# A nanobody against a fungal peroxiredoxin

The starting design was a 116-residue nanobody set against a thioredoxin-dependent peroxiredoxin from the leotiomyceta fungi, possibly one domain of a larger protein. It met the target with one framework face and two of its variable loops, CDR2 and CDR3.

Target: MEAVAGDDTSGVGNKTGDAVDLAGFGGEVETHDGKKVTLKQLVEESEAGVVLFTYPKASTPGCTTQACLFRDGYTSLTTTGLSIYGLSSDSPKANTTFATKQKLSYTLLCDPSSTLIKAIGMQKTPKGTKRGVFVIGKDGKVLAAEAGGPQATVDIVKGVVDGMAGGKGAAGVDAAEGKKEAEVAGEVADTAATLDKTDE

Starting binder: QVQLQESGGGLVQPGGSLRLSCAASGDISSIRAMGWYRQSPGKQRELVATILRSGFAHHVYSVKGRFTISRENAKNAWYLQMNSLKPEDTGVYYCHAYLSGYRESWGQGTQVTVSS

All structures and binding changes described here came from a computer model, and none was measured. Residues are numbered sequentially along each chain, without an antibody numbering scheme.

The binder lay across a target helix and its neighbouring loops. From the framework, Tyr37 hydrogen-bonded to the target's Thr75, while Leu47, Val60 and Tyr61 rested against the target's Tyr74, Ser105 and Asp33, respectively. The binder's Glu46 formed a salt bridge with the target's Lys103, which also lay near the like-charged Lys43 of the binder. CDR2 reached the target's Glu47, Tyr74 and Thr79, and CDR3 laid Tyr98 on the target's Ser76 and Thr79.

Each candidate added one binder mutation to the running best, initially this starting design.

## CDR2 across the helix and its flanking loops

With the mutation of histidine 58 to isoleucine in place, the binder was predicted to underperform the running best by a wide margin. His58 in CDR2 had packed against the target's Tyr74 and hydrogen-bonded both to that residue and to the backbone of Ser105. Isoleucine has neither a flat ring nor polar side-chain atoms, which probably explains why the model could no longer place the binder reliably.

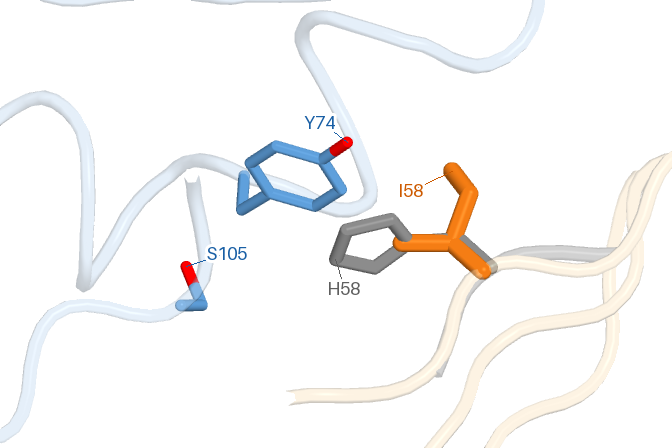
Histidine 58 to isoleucine beside the target's Tyr74 and Ser105, with the old side chain gray, the new one orange and target residues blue. These views use one predicted model apiece and draw its polar contacts as dashes; the text counts only contacts that most of the models share.

Changing leucine 52 to phenylalanine produced much looser predicted binding than the running best. Leu52, also in CDR2, had lain against the target's Thr79, in the loop just past the helix. The candidate had no dependable pose. Both side chains are hydrophobic, so the difficulty may have been fitting a broad, rigid ring into the space.

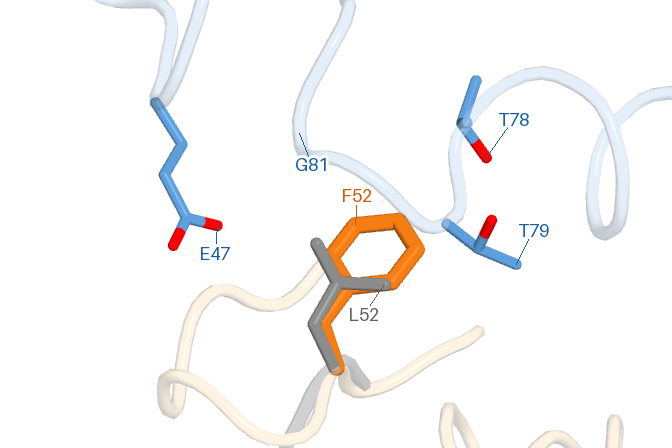
Leucine 52 to phenylalanine, with the target's Glu47, Thr78, Thr79 and Gly81.

Carrying the mutation of leucine 52 to proline, the binder was expected to be far weaker than the running best. Its placement was again uncertain. Proline would reach less far toward the target's Thr79, and it removes a backbone hydrogen-bond donor, so either lost packing or a distorted loop could have been responsible.

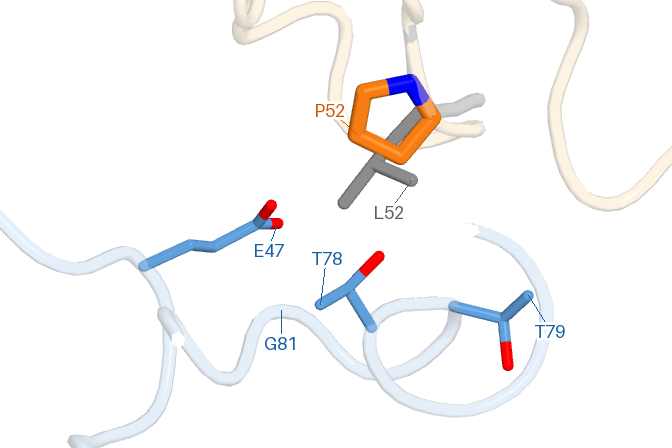
Leucine 52 to proline, with the target's Glu47, Thr78, Thr79 and Gly81.

With threonine 50 changed to tyrosine, the modelled binder fell far below the running best. Thr50 in CDR2 had only grazed the target's Thr75, and the tyrosine candidate found no convincing pose. A light contact need not mean spare room, and the large ring probably crowded the helix.

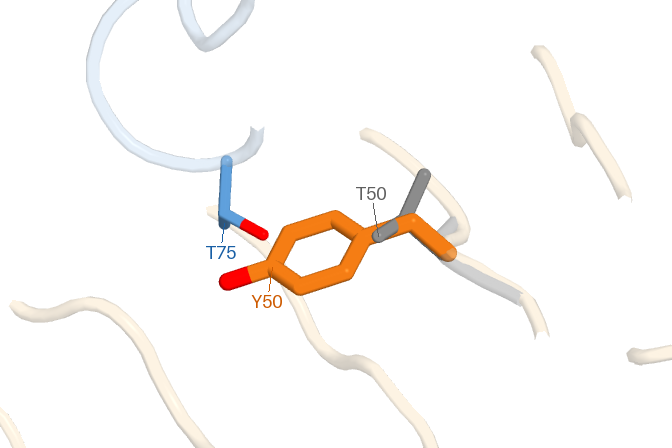
Threonine 50 to tyrosine, beside the target's Thr75.

Mutating serine 54 to isoleucine gave much looser computed binding than the running best. The hydroxyl of Ser54 suited its partner, the target's acidic Glu47, to which it had hydrogen-bonded. Isoleucine would put a larger, nonpolar group beside that charge, a plausible reason why no reliable complex emerged. The starting design remained the running best.

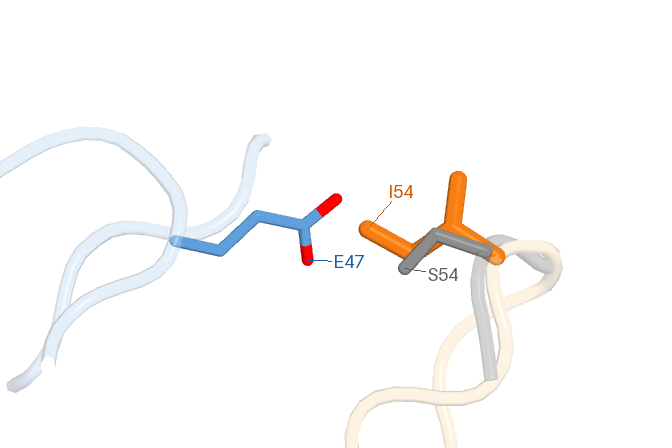
Serine 54 to isoleucine, beside the target's Glu47.

## Loop backbones in CDR3 and CDR2

Carrying the mutation of glycine 101 to isoleucine, the binder was predicted to be weaker than the running best. Gly101 in CDR3 had brushed the target's Ala170 and Ala171, and its replacement left the pose in doubt. Although alanines offer a nonpolar surface, the loop may have needed glycine's flexibility or small size.

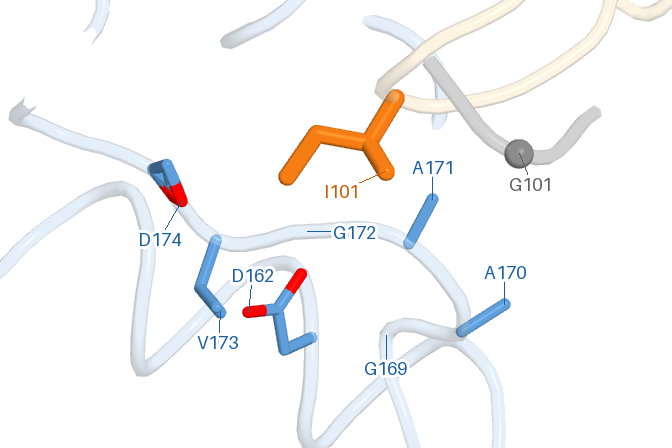
Glycine 101 to isoleucine, with the target's Asp162 and the stretch from Gly169 to Asp174.

With alanine 57 changed to proline, the binder was predicted to outbind the running best. Neither residue at this CDR2 position made a lasting contact with the target, although the pose shifted. Direct contacts therefore did not explain the gain. Proline restricts the backbone and may have steadied the neighbouring Phe56 and His58. This candidate became the running best.

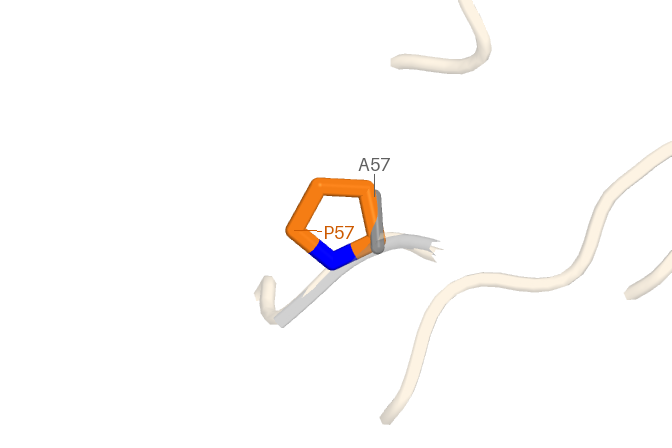
Alanine 57 to proline, with no target residue near enough to be drawn.

## CDR2 at the acidic patch around Glu47

Changing serine 54 to lysine produced far looser modelled binding than the running best, which now contained Pro57. A positive charge might seem a natural partner for the target's Glu47, but the serine's hydrogen bond gave way to an uncertain pose. Lysine was perhaps too long to use a partner so close at hand.

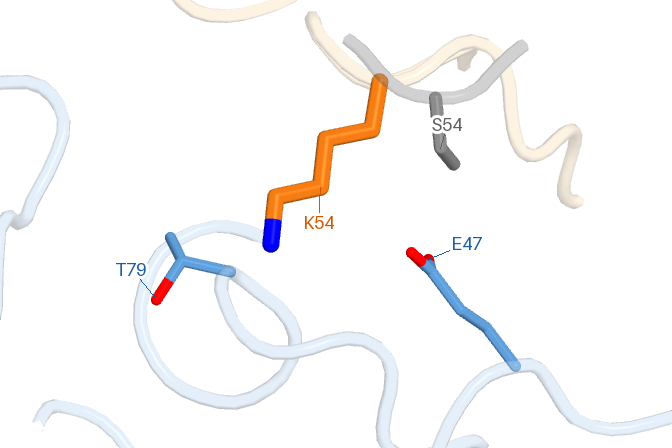
Serine 54 to lysine, with the target's Glu47 and Thr79.

Carrying the mutation of serine 54 to asparagine, the binder was expected to be weaker than the running best. Asn54 kept the hydrogen bond to the target's Glu47, but the binder shifted, and its Tyr98 lost a contact with the target's Thr75 that the running best had made. Accommodating even a modestly larger polar group apparently cost packing elsewhere.

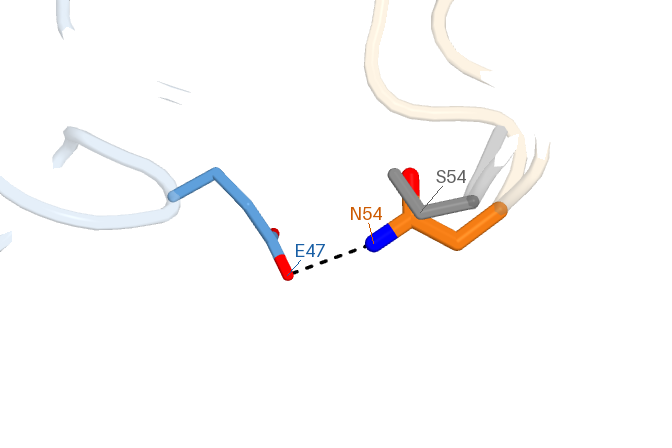
Serine 54 to asparagine, beside the target's Glu47.

With phenylalanine 56 changed to serine, the binder was computed to lag far behind the running best. The ring of Phe56 had covered the target's Glu45, Ser46 and Glu47, and without it the model could not settle on a placement. Even charged residues offer backbone and methylene groups for packing, and serine was probably too small to cover them.

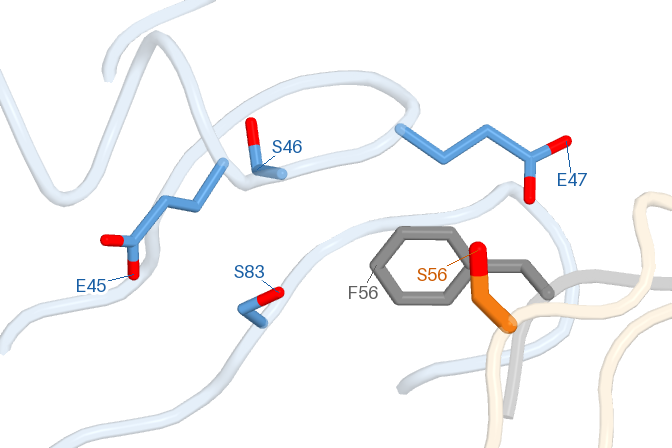
Phenylalanine 56 to serine, with the target's Glu45, Ser46, Glu47 and Ser83.

Mutating serine 54 to arginine gave much looser predicted binding than the running best. Arginine often pairs well with glutamate, yet no trustworthy pose replaced the one in which serine bonded to the target's Glu47. Every substitute tried here was larger than serine, suggesting that the position needed compactness as well as a hydrogen bond. Pro57 remained the only mutation carried forward.

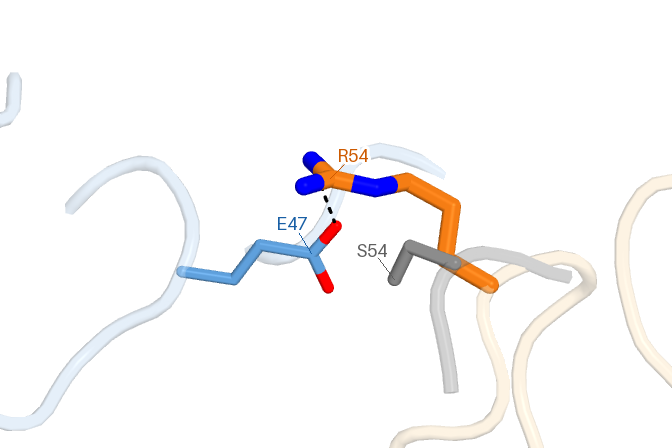
Serine 54 to arginine, beside the target's Glu47.

## Thr79 and the target's C-terminal region

Carrying the mutation of tyrosine 102 to histidine, the binder was predicted to be stronger than the running best. Tyr102 in CDR3 had hydrogen-bonded to the target's Asp162 in the starting design, but in the running best it only skimmed that residue. His102 did the same in a shifted pose. The smaller ring may have eased the fit, though no new contact accounted for the gain. His102 was kept.

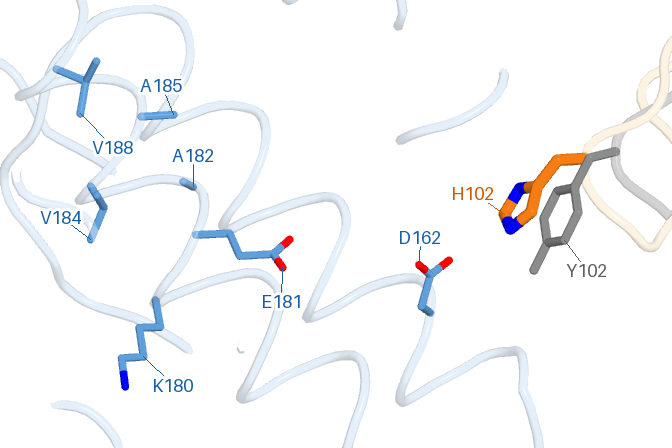
Tyrosine 102 to histidine, with target residues including Asp162, Glu181 and Ala185.

With leucine 52 changed to isoleucine, the modelled binder outperformed the running best. Ile52 still packed against the target's Thr79, while the pose moved and the binder's Tyr98 lost its contact with the target's Thr75. That loss had also accompanied Asn54, so it could not by itself decide an outcome. Unlike phenylalanine or proline, isoleucine preserves leucine's size and aliphatic character, and its branch nearer the backbone may have fitted better. The mutation was carried forward.

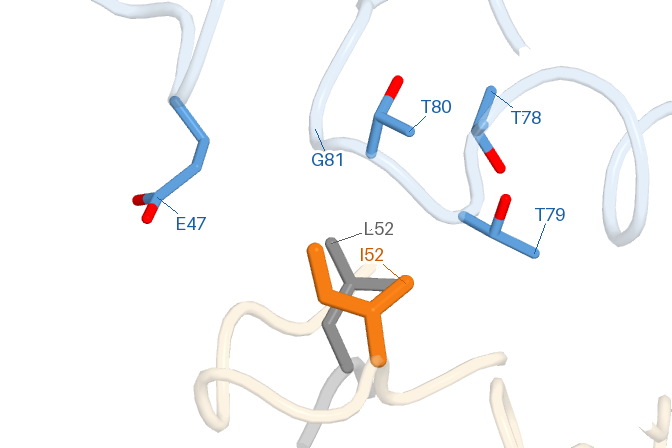
Leucine 52 to isoleucine, with the target's Glu47 and the stretch from Thr78 to Gly81.

Changing arginine 32 to leucine produced tighter predicted binding than the running best. Arg32 in CDR1 had packed against the target's Thr79 without forming a salt bridge, and Leu32 retained that contact as the pose adjusted. Leucine probably suited the threonine's methyl group while sparing the cost of partly burying a charge. This candidate became the running best.

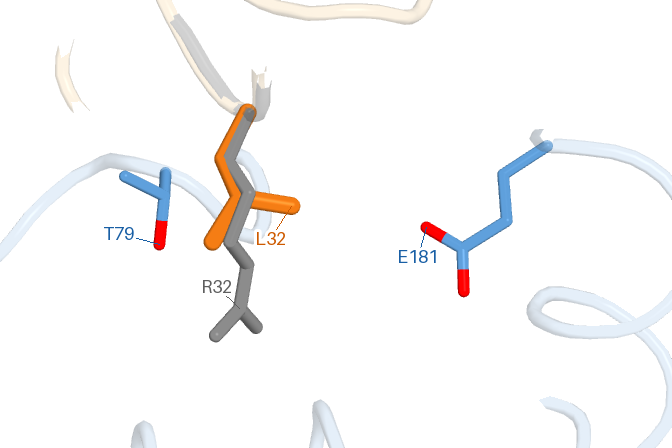
Arginine 32 to leucine, with the target's Thr79 and Glu181.

Carrying the mutation of arginine 53 to histidine, the binder was expected to be much weaker than the running best. Arg53 in CDR2 had both packed against the target's helical Glu181 and formed a salt bridge with it. His53 made no persistent contact, and the binder adopted a different pose. Shorter and mostly uncharged at neutral pH, histidine presumably could not maintain the pairing, so Arg53 stayed.

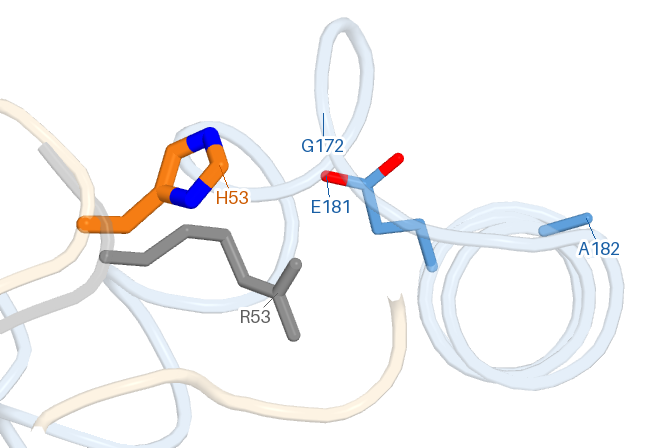
Arginine 53 to histidine, with the target's Gly172, Glu181 and Ala182.

## What this target wants from a binder

The best design overall combined Leu32, Ile52, Pro57 and His102. It was predicted to bind far better than the starting design, and its interface was modelled with confidence.

Final binder: QVQLQESGGGLVQPGGSLRLSCAASGDISSILAMGWYRQSPGKQRELVATIIRSGFPHHVYSVKGRFTISRENAKNAWYLQMNSLKPEDTGVYYCHAYLSGHRESWGQGTQVTVSS

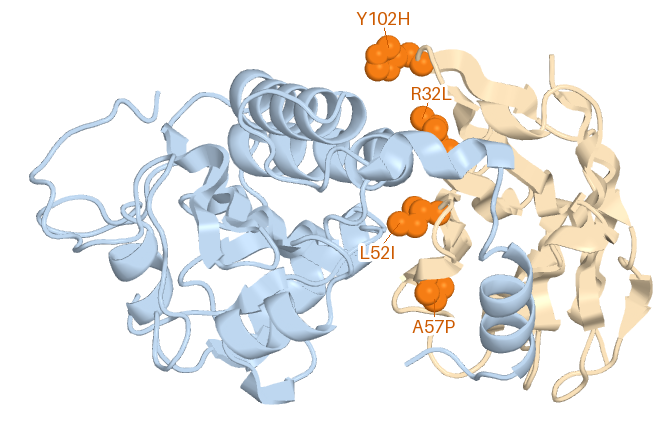
The final complex, with the target pale blue, the binder pale orange and the side chains that differ from the start as orange spheres.

The predictions favored medium-sized aliphatic side chains at binder positions 32 and 52, packing with Tyr98 against the target's Thr79. They also favored keeping four CDR2 residues: histidine at 58 to bond with the target's Tyr74 and Ser105, phenylalanine at 56 to cover its Ser46 and Glu47, a compact serine at 54 to bond with its Glu47, and a long, positive arginine at 53 to reach its Glu181. Proline at 57 and histidine at 102 were preferred for reasons that seemed indirect. The binder's Tyr37, Leu47, Val60 and Tyr61 supplied framework contacts but were never varied.

The predictions argued against large rings at binder positions 50 and 52, proline at 52, isoleucine at 101, and larger side chains at 54, even ones of complementary charge. They likewise disfavored giving up the rings at 56 and 58 or the salt bridge at 53.